The surface covered by this nanobody was a largely hydrophobic patch, formed by several helices and their neighboring loops, on a HEAT repeat domain-containing protein from Zetaproteobacteria. All structures and outcomes described here are predictions, with no measurement of binding behind them.

Target sequence: MKRLPGALMTDDDSQSSHAGFLLTVLADKDEDACLRENAAVYLGHMDDPMILAALICLASDADQYDRLLERCGNAIAETWDRNRDFDIRPVIDQVTEPAREAIRGWLNSK

Starting nanobody: QVQLVESGGGLVQAGDSLTLSCAASGRISPNLYVGWFRQHPGKEREFVASILWSVGLPYYADSVKGRFTISRDDVKNMVYLQMNSLKPEDTAVYYCAAIDLSDVTNWLTPEFYWGQGTQVTVSS

Structure prediction before any mutation:
């Protein structure tokens, strides 16, 4: 199995395996909605730039249903809030409205 | 579908700066994830820096943080790697690479589009 690029890799193999499983669940449009939504939440607790990129990609996909988009927005906002080491404004401008509202809600409550 | 051409490599002295360029053409997805990788003689390619095209979100390997800066130009379809405070251990062939994250299979088993590479040599 080809390893992900260094942006997705950490030195912690258990985190890499967990992240891979969650990304598989999140990516599968046929997967149970609760599992997909929980996957987005758990991925938002991880500090990996490829995970963040995948969340942004999904949050920008108008073909996804609103609740999943909201979860992705919350995950993006939580990731940003932990270290505040990137500019969230271009992300807010790009994502779908349900994700955008979730990010704005997070920012207003913090 | 996307083509990448690197330029800007060369021979410099330790402590010098150099800017690499990667020209992207073809179909450029808003979910394009573009990176720089390098390959030292006899070694496998290693990650240097990446940028998520749509939002300009950068990320760096620990070995280059504070010395290298990645950026992109939406108008020119260019990705740049500004390399400062170069060291002899930065000597490598530098490759521009990209994946389209709109294809979710790339989240798990990424299939990169690769440029041909540009040589950077840093003499002591």

Residues are numbered sequentially along each chain, not by an antibody scheme. In the starting model, the binder's CDR1 lay against target M50, A53 and C57. CDR2 reached from target P49 across to F86 and Q94, while CDR3 covered target M50 and the helix bearing L23 and A27, with binder W107 resting among nonpolar side chains. Each mutant carried one binder mutation and was compared with the best design so far, initially the starting nanobody.

V55L, in CDR2, was disfavored by the calculation. The valine had packed against target P90, V91 and Q94, and leucine kept these neighbors while also reaching target I56. The contacts do not explain the decline, but they show that touching more of the target need not improve a design.

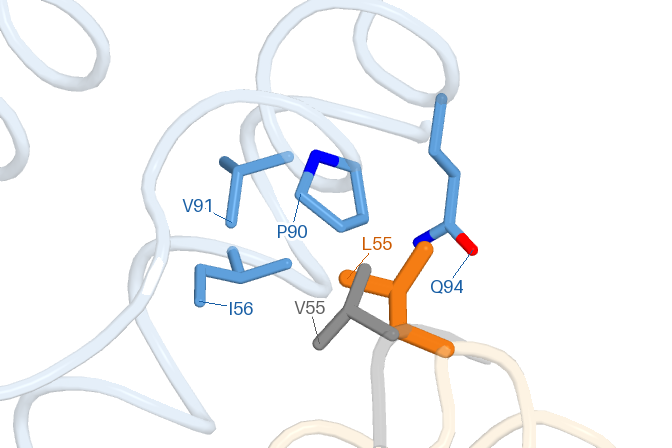
V55L beside target I56, P90, V91 and Q94, with the old side chain in gray, the new one in orange and target residues in blue. Only one of the repeated predictions is pictured each time, with dashes for its possible hydrogen bonds; a bond that most other predictions lack is treated as absent in the text.

The calculation strongly disfavored L101K in CDR3. Leucine had rested on target M50, A53 and C57, whereas the lysine mutant could not be placed on the target with confidence. Those residues offer no counter-charge, so the cost of taking lysine's charged tip out of water is a likely cause.

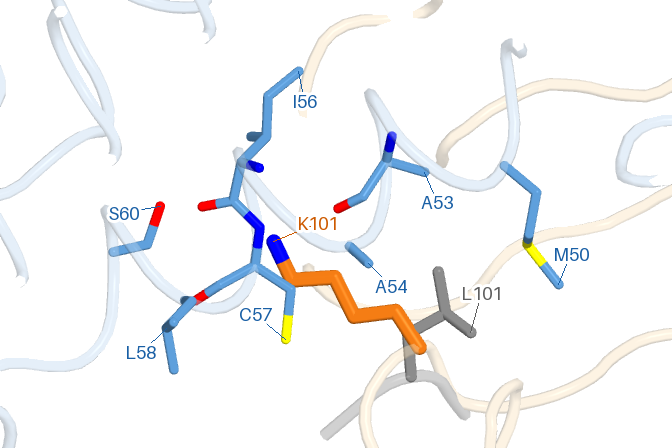
L101K laid onto the earlier design's pose, near target M50, A53, I56 and C57.

Y33R, a CDR1 mutation, was disfavored. The tyrosine ring had lain against target M50 and A53, but arginine only grazed target P49 and M50. The binder shifted, bringing its W107 against target C57. A flexible, charged side chain was probably a poor substitute on this nonpolar surface.

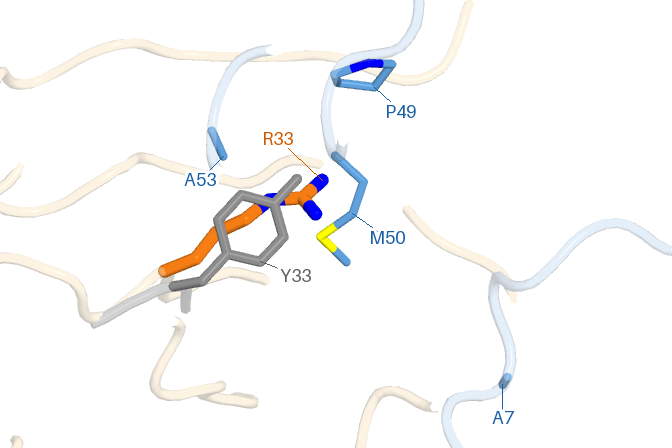
Y33R near target A7, P49, M50 and A53.

With Y59D in CDR2, the calculation disfavored the mutant. Tyrosine had packed on target P49, while aspartate found no lasting partner. The pose moved, and the binder lost the contacts of Y33 with target A53 and V55 with target P90, along with the hydrogen bond from S54 to target Q94. A negative charge may have been unwelcome so near the target's D47 and D48.

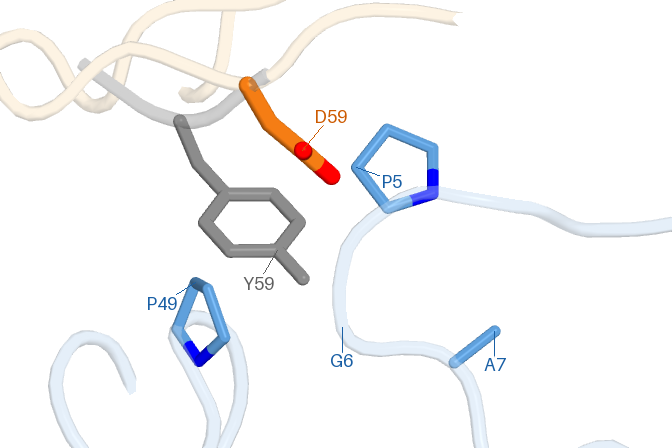
Y59D with target P5, G6, A7 and P49.

T109L, in CDR3, left the prediction essentially unchanged, and the starting design was kept. Neither threonine nor leucine touched the target consistently, although the pose shifted. Extra hydrophobic surface presumably earns little when it has nothing to pack against.

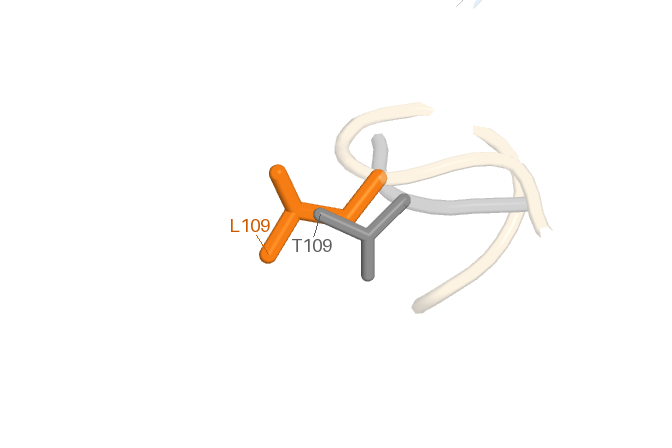
T109L, with no target residue close enough to be drawn.

Y33H was disfavored by the calculation. Histidine left the tyrosine's place on target M50 and A53 and touched target L4 instead. In the shifted pose, binder R45 formed a backbone hydrogen bond with target K2, binder F47 met target L4 and binder W107 met target C57, while binder V55 lost target Q94. As with arginine, a polar replacement seemed unable to hold the original patch, and gains elsewhere did not compensate.

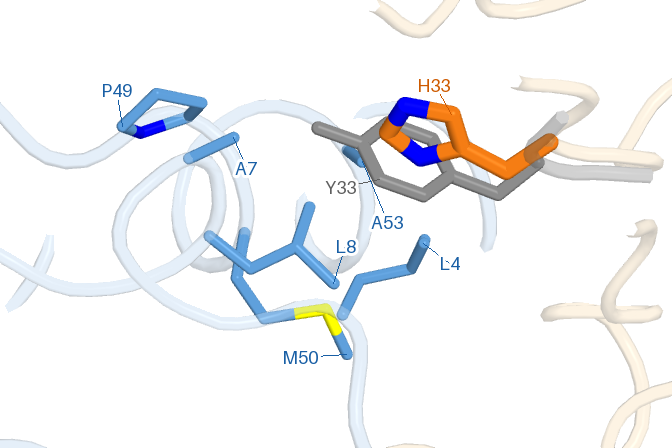
Y33H among target L4, A7, P49, M50 and A53.

The CDR2 mutation L52N was heavily disfavored. Leucine had packed on target A53 and I56. With asparagine, the nanobody adopted a different pose, in which the new amide hydrogen-bonded to target E31. The two side chains are similar in size, which suggests that nonpolar character was what had helped seat the binder.

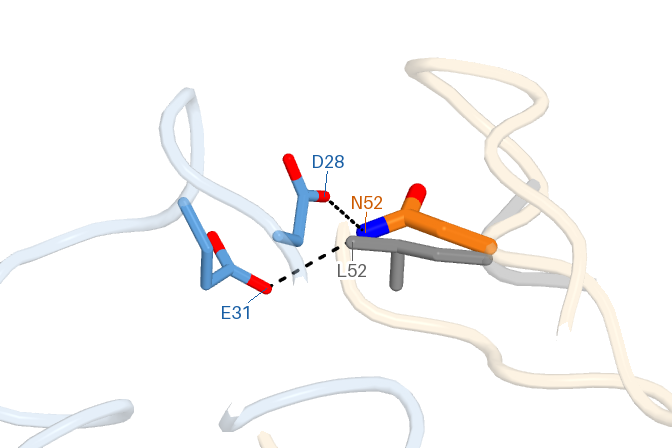
L52N near target D28 and E31, with the old binder laid onto the new pose.

For L57Y, also in CDR2, the result was a disfavored mutant. Leucine had touched target L52 and F86, whereas tyrosine lay against target P49, D85 and F86. As the pose shifted, binder W107 gained target C57, but binder Y33, L52 and V55 lost target A53, I56 and Q94, respectively. The larger ring may have pushed its neighbors out of position.

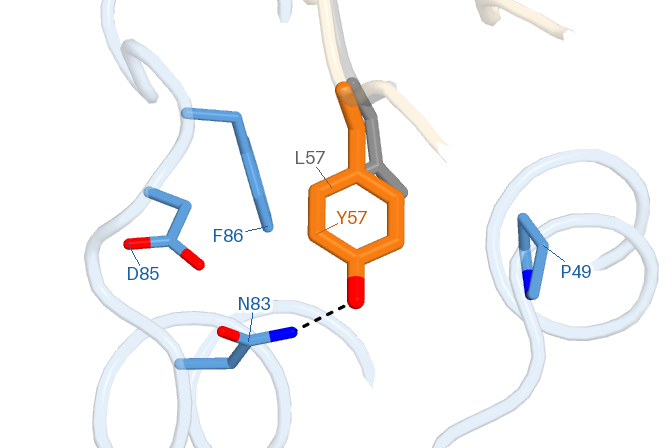
L57Y, the old binder laid onto the new pose, with target P49, N83, D85 and F86.

L57V was favored by the calculation and became the best design so far. Valine gave up target L52 but stayed on target F86, which binder P58 now touched as well. Binder Y59 also gained hydrogen bonds to the backbone of target D47 and D48. Taken with the tyrosine result, this suggests that a compact side chain let CDR2 settle more closely against the target.

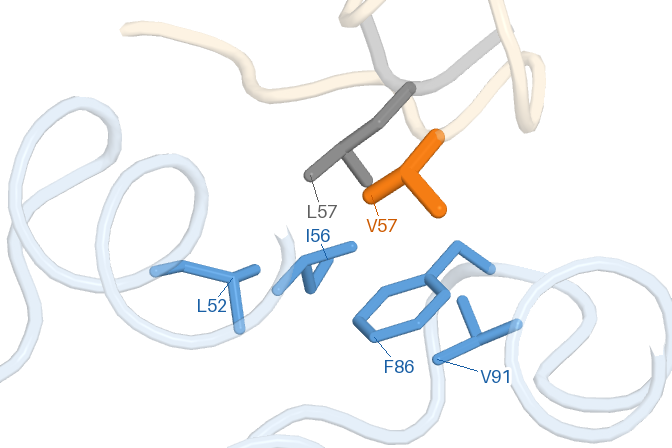
L57V beside target L52, I56, F86 and V91.

On the L57V background, Y59P was strongly disfavored. Proline retained target P49 but lost the tyrosine's packing on target D48 and its hydrogen bonds to the target backbone. Binder L101 left target M50, and binder F37 and F112 left target L4. Binder L52 gained target C57 and binder K65 formed a salt bridge with target D85, without rescuing the design. Proline restricts the backbone and lacks an amide hydrogen, so it may have distorted this end of CDR2.

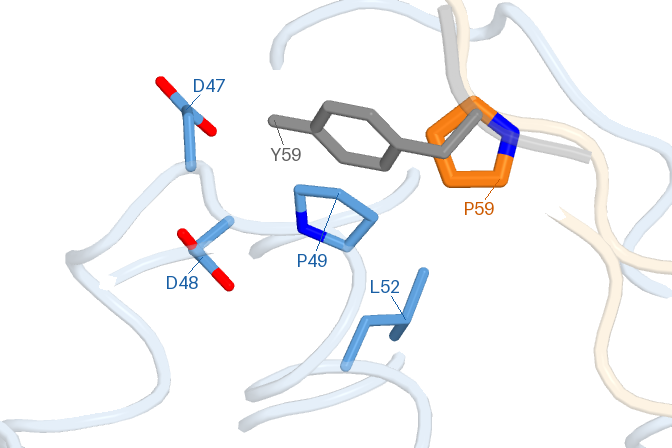
Y59P with target D47, D48, P49 and L52.

The calculation favored L108A in CDR3, so it joined L57V in the best design so far. Leucine had packed on target L23 and T24, while alanine touched target G20. Binder W107 gained contact with target L23, and binder E111 with target M1. Trimming the side chain plausibly made room for the neighboring tryptophan to lie against the helix.

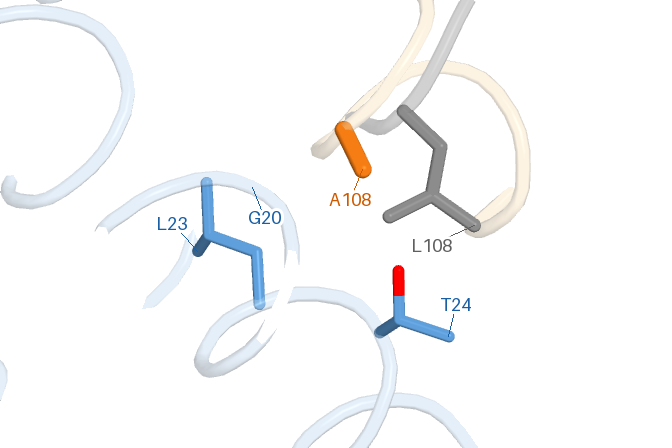
L108A next to target G20, L23 and T24.

V104Y, in the same loop, was disfavored by a wide margin. Valine had sat against target A27, and with tyrosine no reliable binding pose emerged. A close fit against an alanine may leave too little room for an aromatic ring, though without a trustworthy structure this remains a guess.

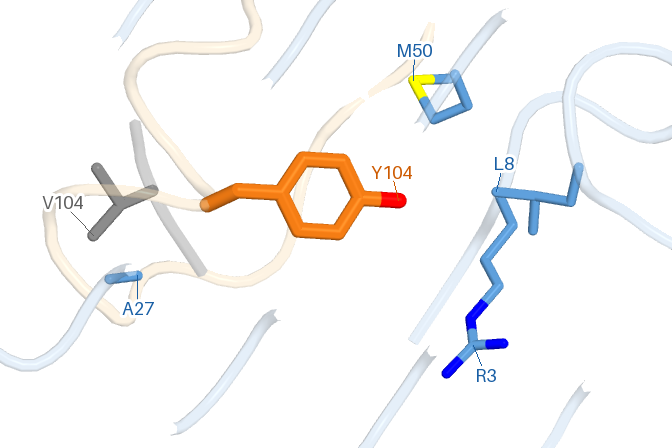
V104Y with target R3, L8, A27 and M50.

P110G in CDR3 was neither favored nor disfavored, and was not carried forward. Proline had packed on target L4 and M50, whereas glycine made no persistent contact. Binder E111 lost target M1, and binder Y59 picked up target L52. The proline's packing was apparently dispensable.

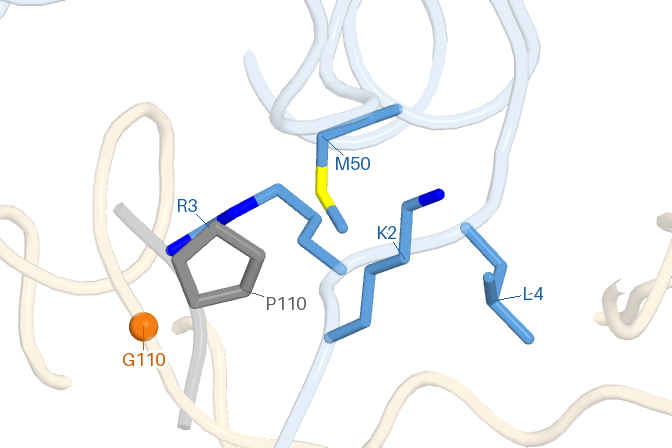
P110G near target K2, R3, L4 and M50.

Y59T came out about level with the best design so far, which stayed as it was. Threonine kept target P49 but gave up the packing on target D48 and the hydrogen bonds to the backbone of target D47 and D48. Those bonds therefore seemed inessential, and their loss alone is unlikely to explain the proline result. Tyrosine and threonine both touch target P49 without adding a charge or constraining the backbone as proline does.

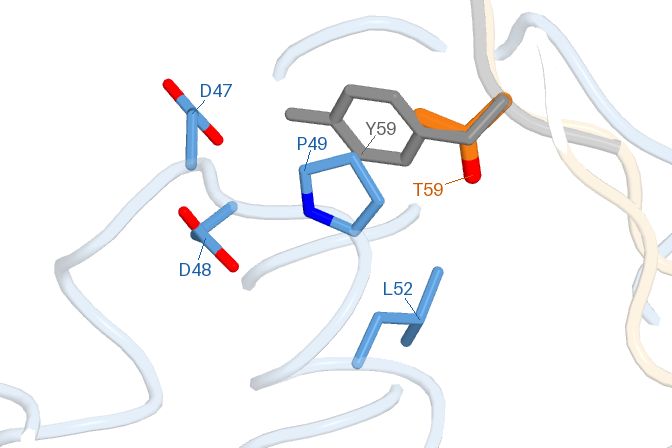
Y59T beside target D47, D48, P49 and L52.

The CDR3 mutation E111Y made little difference to the calculation and was not retained. Glutamate had touched target M1, while tyrosine spread over target R3, L4 and P5. Binder Y59 also gained target L52, and binder K65 formed a salt bridge with target D85. Chain ends are often mobile, which may be why more packing on the target's N-terminus brought no clear benefit.

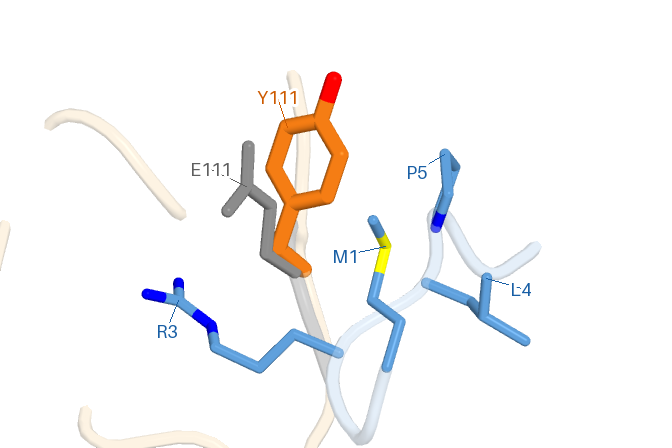
E111Y with target M1, R3, L4 and P5.

Y33L was favored by the calculation and was added to L57V + L108A. In that background tyrosine had touched target P49, M50 and A53; leucine kept M50 and A53 and exchanged P49 for target M9. Binder F37 also gained target M9, binder I99 met target M50, and binder P110 met target A7. Set against arginine and histidine, both tried on the starting design, leucine suggests that this position needed hydrophobic packing rather than an aromatic ring.

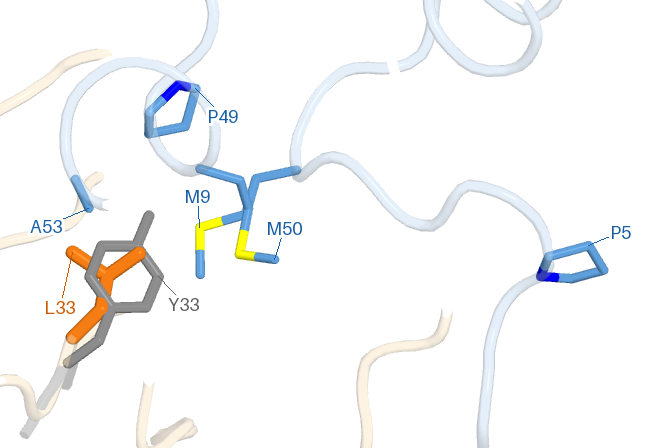
Y33L among target P5, M9, P49, M50 and A53.

The best design overall was Y33L + L57V + L108A. It was strongly favored over the starting nanobody by the calculation, and its interface was predicted with confidence.

Final nanobody: QVQLVESGGGLVQAGDSLTLSCAASGRISPNLLVGWFRQHPGKEREFVASILWSVGVPYYADSVKGRFTISRDDVKNMVYLQMNSLKPEDTAVYYCAAIDLSDVTNWATPEFYWGQGTQVTVSS

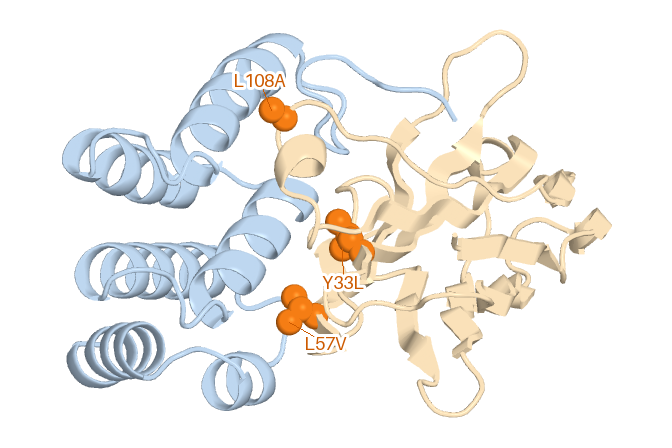
The final complex, with the target in pale blue, the binder in pale orange and the side chains that differ from the start as orange spheres.

For this target, the predictions favor a closely fitted hydrophobic core. Binder positions 33, 52 and 101 covered target M50, A53 and I56, and leucine suited each. Binder W107 spanned target L23, L26, A27, A54, C57 and L58, and binder S54 hydrogen-bonded to target Q94, although neither was tested by mutation.

Around that core, the predictions favor compact side chains: valine at binder 55 against target P90 and V91, valine at 57 against target F86, valine at 104 against target A27, and alanine at 108, which lay on target T24 in the final model. Binder 59, over target P49, accepted tyrosine or threonine, while the mutations tried at 109, 110 and 111 mattered little. The changes to avoid, by these calculations, are charged or strongly polar side chains in the core, added bulk at binder 55, 57 or 104, and aspartate or proline at binder 59.